Mutating a nanobody against a Fis family regulator

The surface this nanobody covers on its target, a Fis family transcriptional regulator from Glaciecola, takes in a beta strand, nearby helices and several loops. None of these designs has been made or tested, so all structures and binding effects are predictions.

Target sequence: MNKTVKKLESNLVRALTVACEQAKLEVSGFEWLTHTAEYSNFPKSLLIRCIFDDDASLHKAKDSAHDLTIIRCIHKALLNAGILLQNPKKHVLFDTEQACEREHEGNWKKRIQTRH

Starting nanobody: QVQLVETGGGLVQPGGSLRLSCTASGFTVSEHYMRWVRQAPGKGLEWLSGISSRGGSTTYADSVKGRFTISRDNAKNTLYLQMNSLQPDDTAVYFCAAKQKPGLAVSSDEANRAYWGQGTQVTVSS

Folding the sequences together gives this model.
């Protein structure tokens, strides 16, 4: 990984951590997030997976539009870091610890590889 | 040094109860998503239950729902699993795990990082 890619990844991680911390304060049941990216096709390839504790909490958040709150937190943090997404909603996926435990025995590496 | 230690395992008759404890040192369990898993002889890991970092949500596998209860005591930095109505097929080594407090997991390899205990044996036999 060259110096430019490492700097971009560090910047991204810092920005997404800010978004994660703010979203945890505002959205009940939201726990953490992770990302994948191909830096040869950035930021178009960026996917951010927002993880809730259970399916019920995720469904409640979607019913109250708090999923959009998380997307706004991410968009704001990325903009402040100089990362511009044309359509932030297309870059954000939602999932739950409950579903990962049920379907993949808690193995997020495997779940991320099988769900794009 | 980060460590998780399970206690409370042992031999119990069918229909009996046990309470497992998992005590952490070197970190605070209340900041982590915590879970219980088990491994029966000759089988893979089976997840059982999880509890959110904020303590507001609990999850259970269908095989233990209604019989097992996960809880925590933040003052003692300890996670619990209350197991009731135990049956022979509950015989296993029981582990607790703490998902690392993820600010952001930067790769899929790091998404699975967790602290694990050594396990405690539970044997259900008449």
């Amino acid at each position: 990984m060259n110096k430019t890619v490492k700097k971009l990844e560090s910047n991204l991680v810092r920005a997404l951590t800010v978004a994660c911390e703010q979203a945890k304060l505002e959205v009940s049941g939201f726990e953490w997030l992770t990302h994948t990216a191909e830096y040869s096709n950035f930021p178009k390839s960026l996917l951010i997976r927002c993880i809730f504790d259970d399916d019920a909490s995720l469904h409640k958040a979607k019913d109250s539009a708090h999923d959009l709150t998380i997307i706004r937190c991410i968009h704001k943090a990325l903009l402040n870091a100089g990362i511009l997404l044309q359509n932030p909603k297309k870059h954000v996926l939602f999932d739950t610890e409950q579903a990962c435990e049920r379907e993949h025995e808690g193995n997020w590496k495997k779940r991320i590889q099988t769900r794009h | 040094q980060v460590q998780l230690v399970e206690t409370g395992g042992g031999l119990v008759q069918p229909g009996g109860s046990l309470r497992l404890s998992c005590t952490a040192s070197g970190f605070t369990v209340s900041e982590h998503y915590m879970r219980w898993v088990r491994q029966a002889p000759g089988k893979g890991l089976e997840w059982l239950s999880g509890i959110s970092s904020r303590g507001g949500s609990t999850t259970y596998a269908d095989s233990v729902k209604g019989r097992f209860t996960i809880s925590r005591d933040n003052a003692k930095n300890t996670l619990y699993l209350q197991m009731n109505s135990l049956q022979p097929d509950d015989t296993a080594v029981y582990f607790c795990a703490a998902k690392q407090k993820p600010g952001l997991a930067v790769s899929s390899d790091e998404a699975n990082r967790a602290y694990w205990g050594q396990g405690t044996q539970v044997t259900v036999s008449s």

Residues are numbered sequentially along each chain, not by an antibody scheme. Each trial mutates the parent, the best design so far, and only an improvement replaces it.

Trial 1. Problem: Arg54, in the binder's CDR2 loop, forms a salt bridge with target Glu31. Where does Arg54Leu land relative to the parent? Solution: Below it in predicted binding. No reliable pose emerges, but leucine cannot form that salt bridge, which may explain the drop.

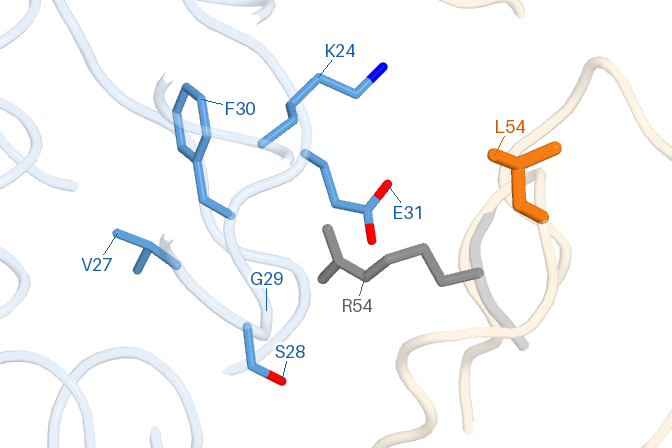
Arg54Leu near target Ser28, Gly29 and Glu31, with the old side chain gray, the new one orange and target residues blue. In every panel, a dashed line is a polar contact in that particular model; only those that persist from model to model count as bonds in the text.

Trial 2. Problem: Gly103, in the binder's CDR3, just grazes target Cys20. Does Gly103Leu raise predicted binding? Solution: It does, and the mutation is kept. Leucine rests against target Cys20, Glu21 and Lys24. Binder Ala105 gains a backbone hydrogen bond to target Leu33, and binder Arg54 meets target Asp53. The benefit could come from covering the helix or from these accompanying shifts.

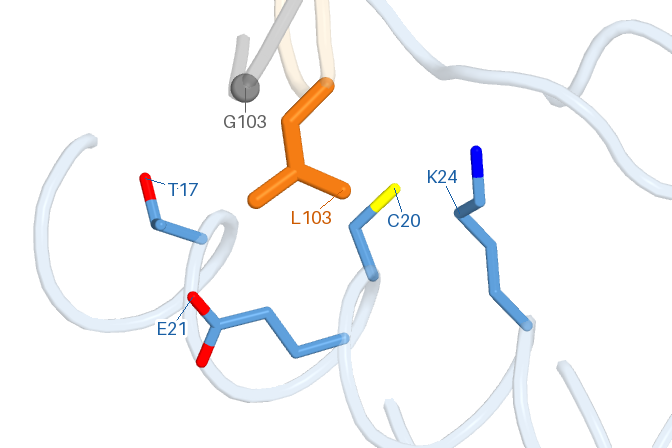
Gly103Leu beside target Cys20, Glu21 and Lys24.

Trial 3. Problem: In CDR3, Pro102 brushes target Glu31 and Trp32, while Leu104 sits against target Val13, Leu16 and Leu33. Is the Pro102Gln, Leu104Phe variant a stronger binder? Solution: No, it is predicted to bind about as well, so the parent stays. Glutamine remains marginal and phenylalanine covers the same hydrophobic patch, apparently adding little. Contacts from binder Leu103 to target Glu21 and binder Val106 to target Val13 disappear.

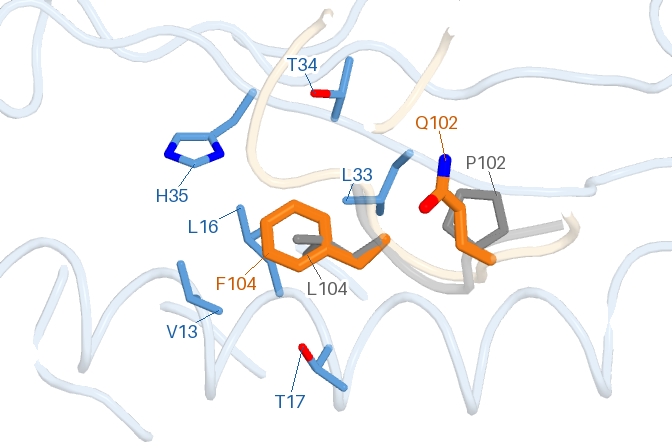
Leu104Phe and Pro102Gln, shown with target Val13, Leu16 and Leu33.

Trial 4. Problem: Ser53 in CDR2 hydrogen-bonds to target Asp53, and binder Leu103 lies on target Cys20, Glu21 and Lys24. In which direction do Ser53Glu and Leu103Phe push binding? Solution: Sharply downward, in the prediction. The complex cannot be placed with confidence. Glutamate may repel target Asp53, or phenylalanine may crowd the helix, but the effects cannot be separated.

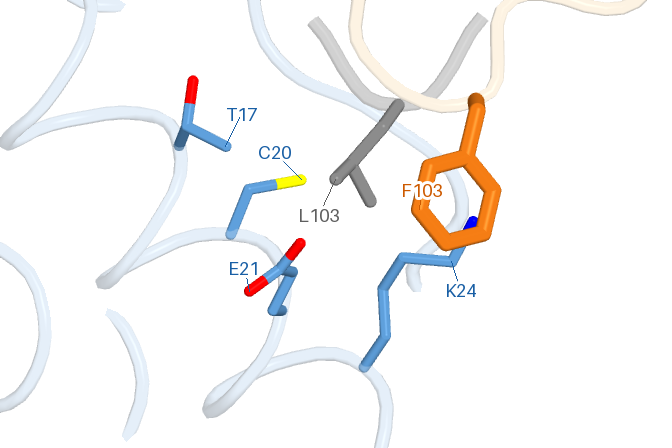
Leu103Phe beside target Cys20, Glu21 and Lys24.

Trial 5. Problem: Ser108 in CDR3 touches target Lys109. Where does Ser108Asp stand against the parent? Solution: Below it in computed binding. An acid beside a lysine looks attractive, but without a dependable pose the loss goes unexplained.

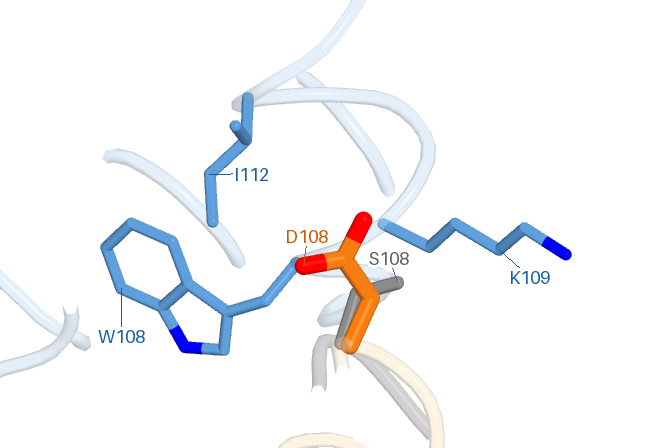
Ser108Asp near target Trp108, Lys109 and Ile112.

Trial 6. Problem: Tyr33 in CDR1 lies against target Glu97, Gln98 and Glu101, and Val106 in CDR3 against target Val13. Do Tyr33Phe and Val106Thr raise predicted binding? Solution: They do, and both carry forward. Each keeps the same partners, while binder Arg54 leaves target Gly29 and Asp53. These contacts do not explain the gain, and neither mutation can claim it alone.

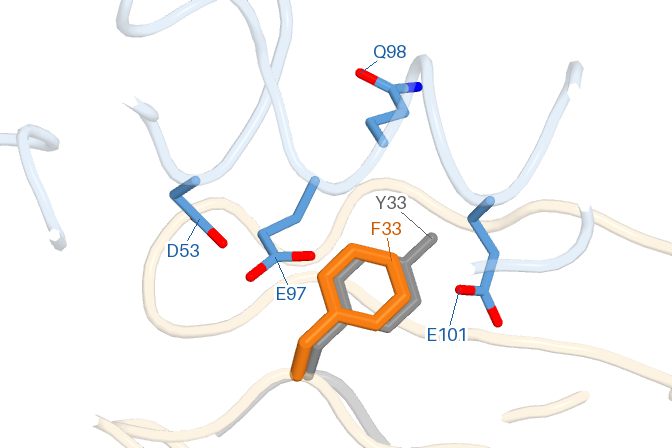
Tyr33Phe beside target Glu97, Gln98 and Glu101.

Trial 7. Problem: Ser52 in CDR2 touches and hydrogen-bonds to target Asp54. Is the Ser52Asn variant a stronger binder? Solution: No, it is predicted to be weaker. Asparagine bonds to both target Asp53 and Asp54, but binder Ser53 loses its hydrogen bonds to target Asp53, and binder Phe33 leaves target Gln98. The larger side chain seems to gain at its neighbors' expense.

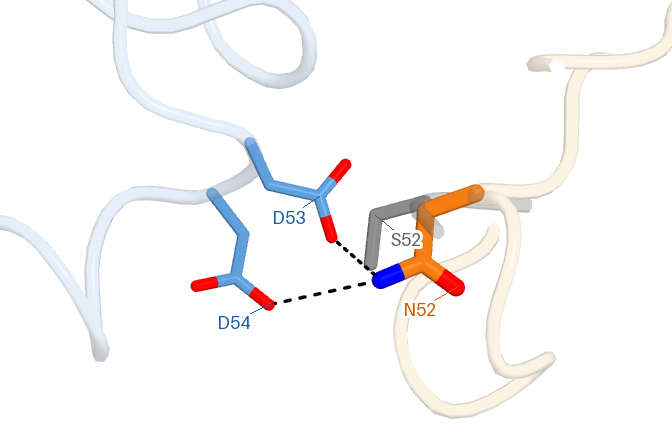
Ser52Asn beside target Asp53 and Asp54.

Trial 8. Problem: The parent retains Ser52 and its bond to target Asp54. Which way does Ser52Tyr push binding? Solution: Steeply downward, as modelled. Tyrosine reaches over to target Glu97, Gln98 and Glu101, bonding to the Gln98 backbone. Binder Phe33, Arg35 and Gly55 each give up a contact, suggesting that the ring crowds the site.

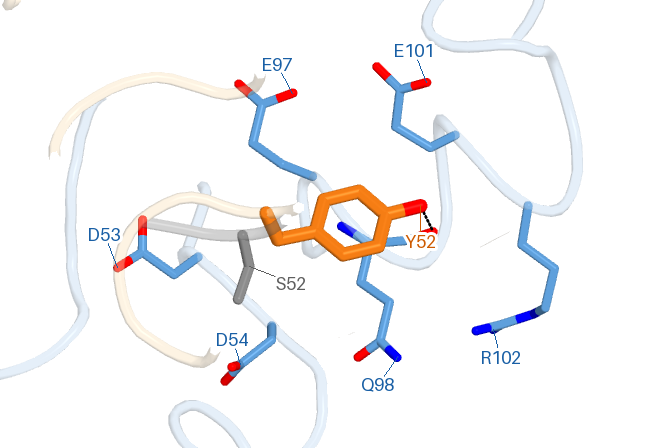
Ser52Tyr among target Asp54, Glu97, Gln98 and Glu101.

Trial 9. Problem: Binder Pro102 only skims target Glu31 and Trp32. Where does Pro102Ile land relative to the parent? Solution: Above it in predicted binding, making it the new parent. Isoleucine settles against target Trp32. This hydrophobic contact probably helps, although binder Lys101 also changes partners, losing both a salt bridge to target Glu31 and a close approach to the like-charged target Lys24.

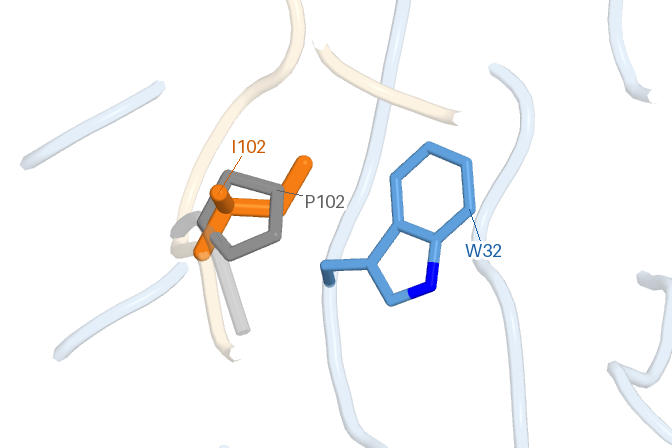
Pro102Ile beside target Trp32.

Trial 10. Problem: Lys99 in CDR3 leans on target Trp32 and forms a salt bridge with target Glu97. Binder Leu103 covers target Cys20, Glu21 and Lys24 and pairs its backbone with target Leu33. Do Lys99Trp and Leu103His raise predicted binding? Solution: They don't; they lower it greatly. No trustworthy pose results. Removing the salt bridge is a plausible cause, though histidine may contribute.

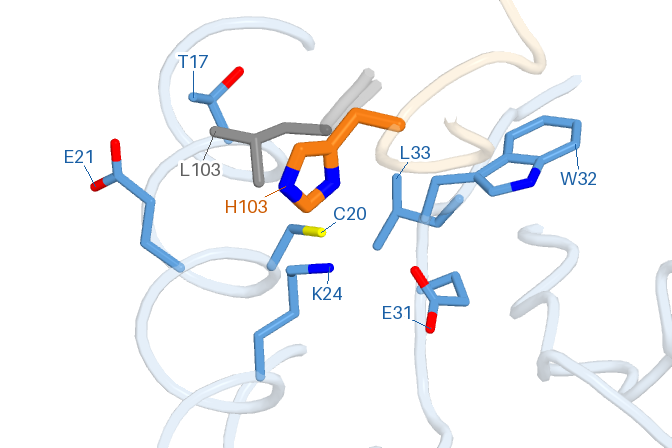
Leu103His, laid onto the parent's pose, near target Cys20, Glu21, Lys24 and Leu33.

Trial 11. Problem: Binder Phe33 contacts target Glu97, Gln98 and Glu101, while Gly50 in CDR2 hardly reaches that Glu101. Do Phe33Asn and Gly50Tyr make a stronger binder? Solution: No, a weaker one is predicted. Asparagine keeps only target Glu97, tyrosine takes over the phenylalanine's partners, and binder Gly55 loses its backbone bond to target Asp53. A ring supplied from another position may be an imperfect substitute.

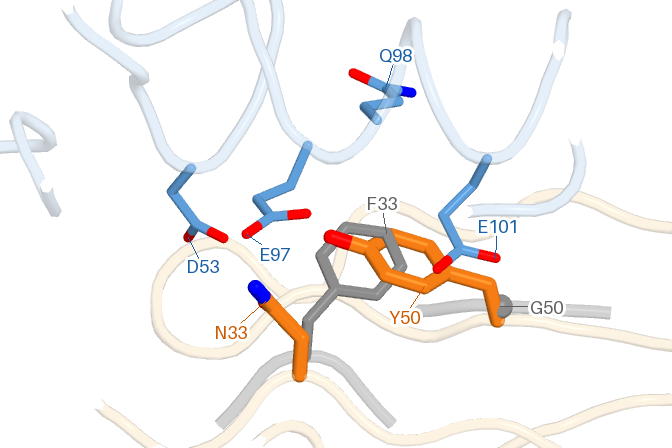
Phe33Asn and Gly50Tyr near target Glu97, Gln98 and Glu101.

Trial 12. Problem: Binder Phe33 still faces target Glu97, Gln98 and Glu101, and binder Leu104 touches target Val13, Leu16 and Leu33. In which direction do Phe33Arg and Leu104Val push predicted binding? Solution: Upward, and both are kept. Arginine forms salt bridges with target Asp53 and Glu101 and bonds to the Asp53 backbone, while valine fits against target Leu16, Thr17 and Leu33. Binder Arg35 gains a salt bridge to target Glu97, though binder Ser52 releases target Asp54. Matching the acidic patch with positive charge likely helps, but valine's share is unknown.

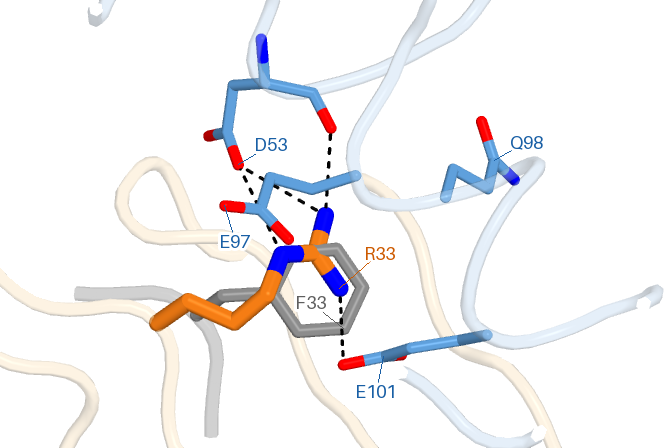
Phe33Arg among target Asp53, Glu97 and Glu101.

Trial 13. Problem: Binder Ile102 rests on target Trp32. Where does the reversal Ile102Pro land? Solution: Far below the parent in predicted binding. Proline still touches target Trp32, but binder Lys99 no longer does. As in trial 9, isoleucine is favored, perhaps because proline constrains how the loop fits around the tryptophan.

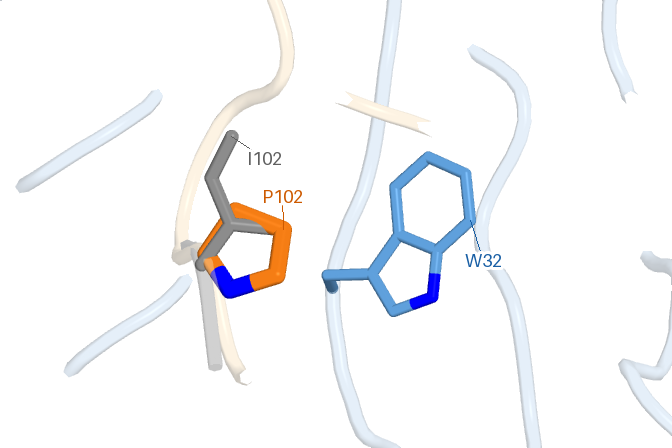
Ile102Pro beside target Trp32.

Trial 14. Problem: Binder Ser52 now only grazes target Asp53 and Asp54. Ala105 in CDR3 touches target Trp32, and its backbone bonds to target Leu33 and Thr34. Do Ser52Gly and Ala105Ile raise predicted binding? Solution: They don't; it falls sharply. Glycine brushes target Asp53 and isoleucine keeps alanine's contacts, but binder Ile102 leaves target Trp32 and binder Asn112 loses its bond to target Asn107. Added bulk in CDR3 or a looser CDR2 could be responsible.

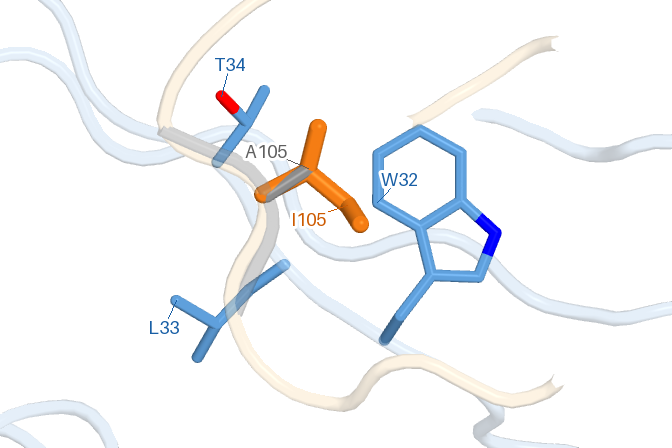
Ala105Ile beside target Trp32, Leu33 and Thr34.

Trial 15. Problem: Binder Ser52 remains in light contact with target Asp53 and Asp54. Is the Ser52Leu variant a stronger binder? Solution: No, it is computed to be much weaker. Leucine meets target Glu97 and Gln98. Binder Arg33 takes over the Glu97 salt bridge from binder Arg35 and loses its bond to the target Asp53 backbone. Again, a larger residue here appears to disturb its neighbors.

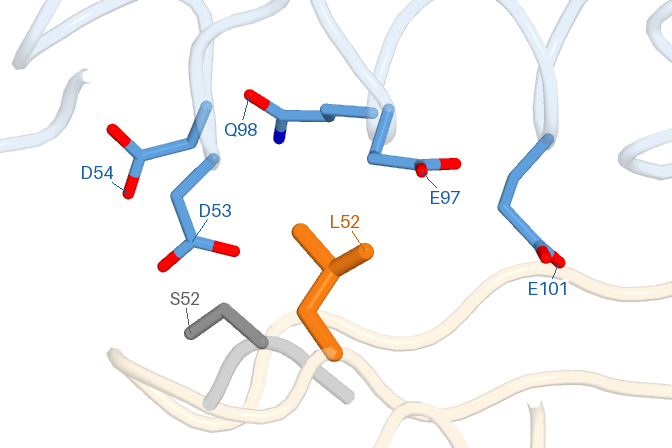
Ser52Leu among target Asp53, Asp54, Glu97 and Gln98.

Trial 16. Problem: Binder Leu103 covers target Cys20, Glu21 and Lys24, with a backbone bond to target Leu33. Which way does Leu103Gly push predicted binding? Solution: Nowhere much, so the parent stays. The helix contacts vanish, but the backbone bond survives. Despite trial 2, leucine now seems dispensable, possibly because the intervening mutations help hold the loop in place.

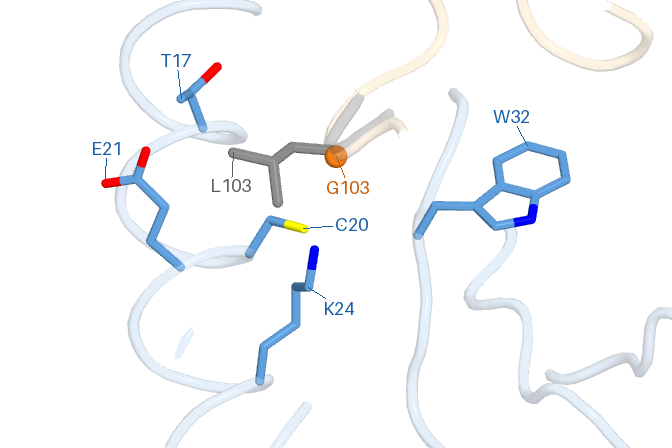
Leu103Gly near target Cys20, Glu21 and Lys24.

The best design comes from trial 12 and is predicted to bind far better than the start. It carries Tyr33Arg, Pro102Ile, Gly103Leu, Leu104Val and Val106Thr.

Final nanobody: QVQLVETGGGLVQPGGSLRLSCTASGFTVSEHRMRWVRQAPGKGLEWLSGISSRGGSTTYADSVKGRFTISRDNAKNTLYLQMNSLQPDDTAVYFCAAKQKILVATSSDEANRAYWGQGTQVTVSS

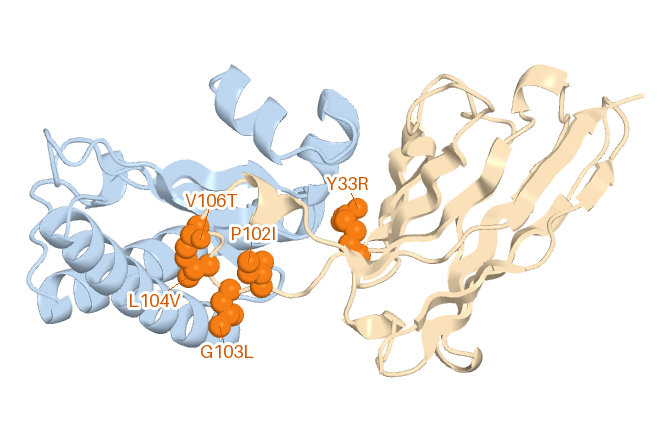
The final complex, with the target pale blue, the binder pale orange and side chains that differ from the start as orange spheres.

So what does this target want? The predictions favor positive charge facing target Asp53, Glu97 and Glu101, supplied by binder Arg33, Arg35 and Lys99. Small polar residues, binder Ser53, Ser57 and Thr59, add hydrogen bonds nearby.

Along the target's strand, they favor a largely hydrophobic CDR3 stretch, with Ile102 and Ala105 against target Trp32, Val104 against target Leu16 and Leu33, and backbone bonds from binder positions 103 and 105. The side chain at 103 matters less in the final setting. Binder Trp47, Ala111 and Asn112 also line the interface, though no trial tests them.

The predictions argue against enlarging binder Ser52, restoring proline at 102, or placing leucine at 54 or aspartate at 108. Glutamate at 53, tryptophan at 99, aromatic rings at 103 and isoleucine at 105 also call for caution, although each appears only alongside another mutation.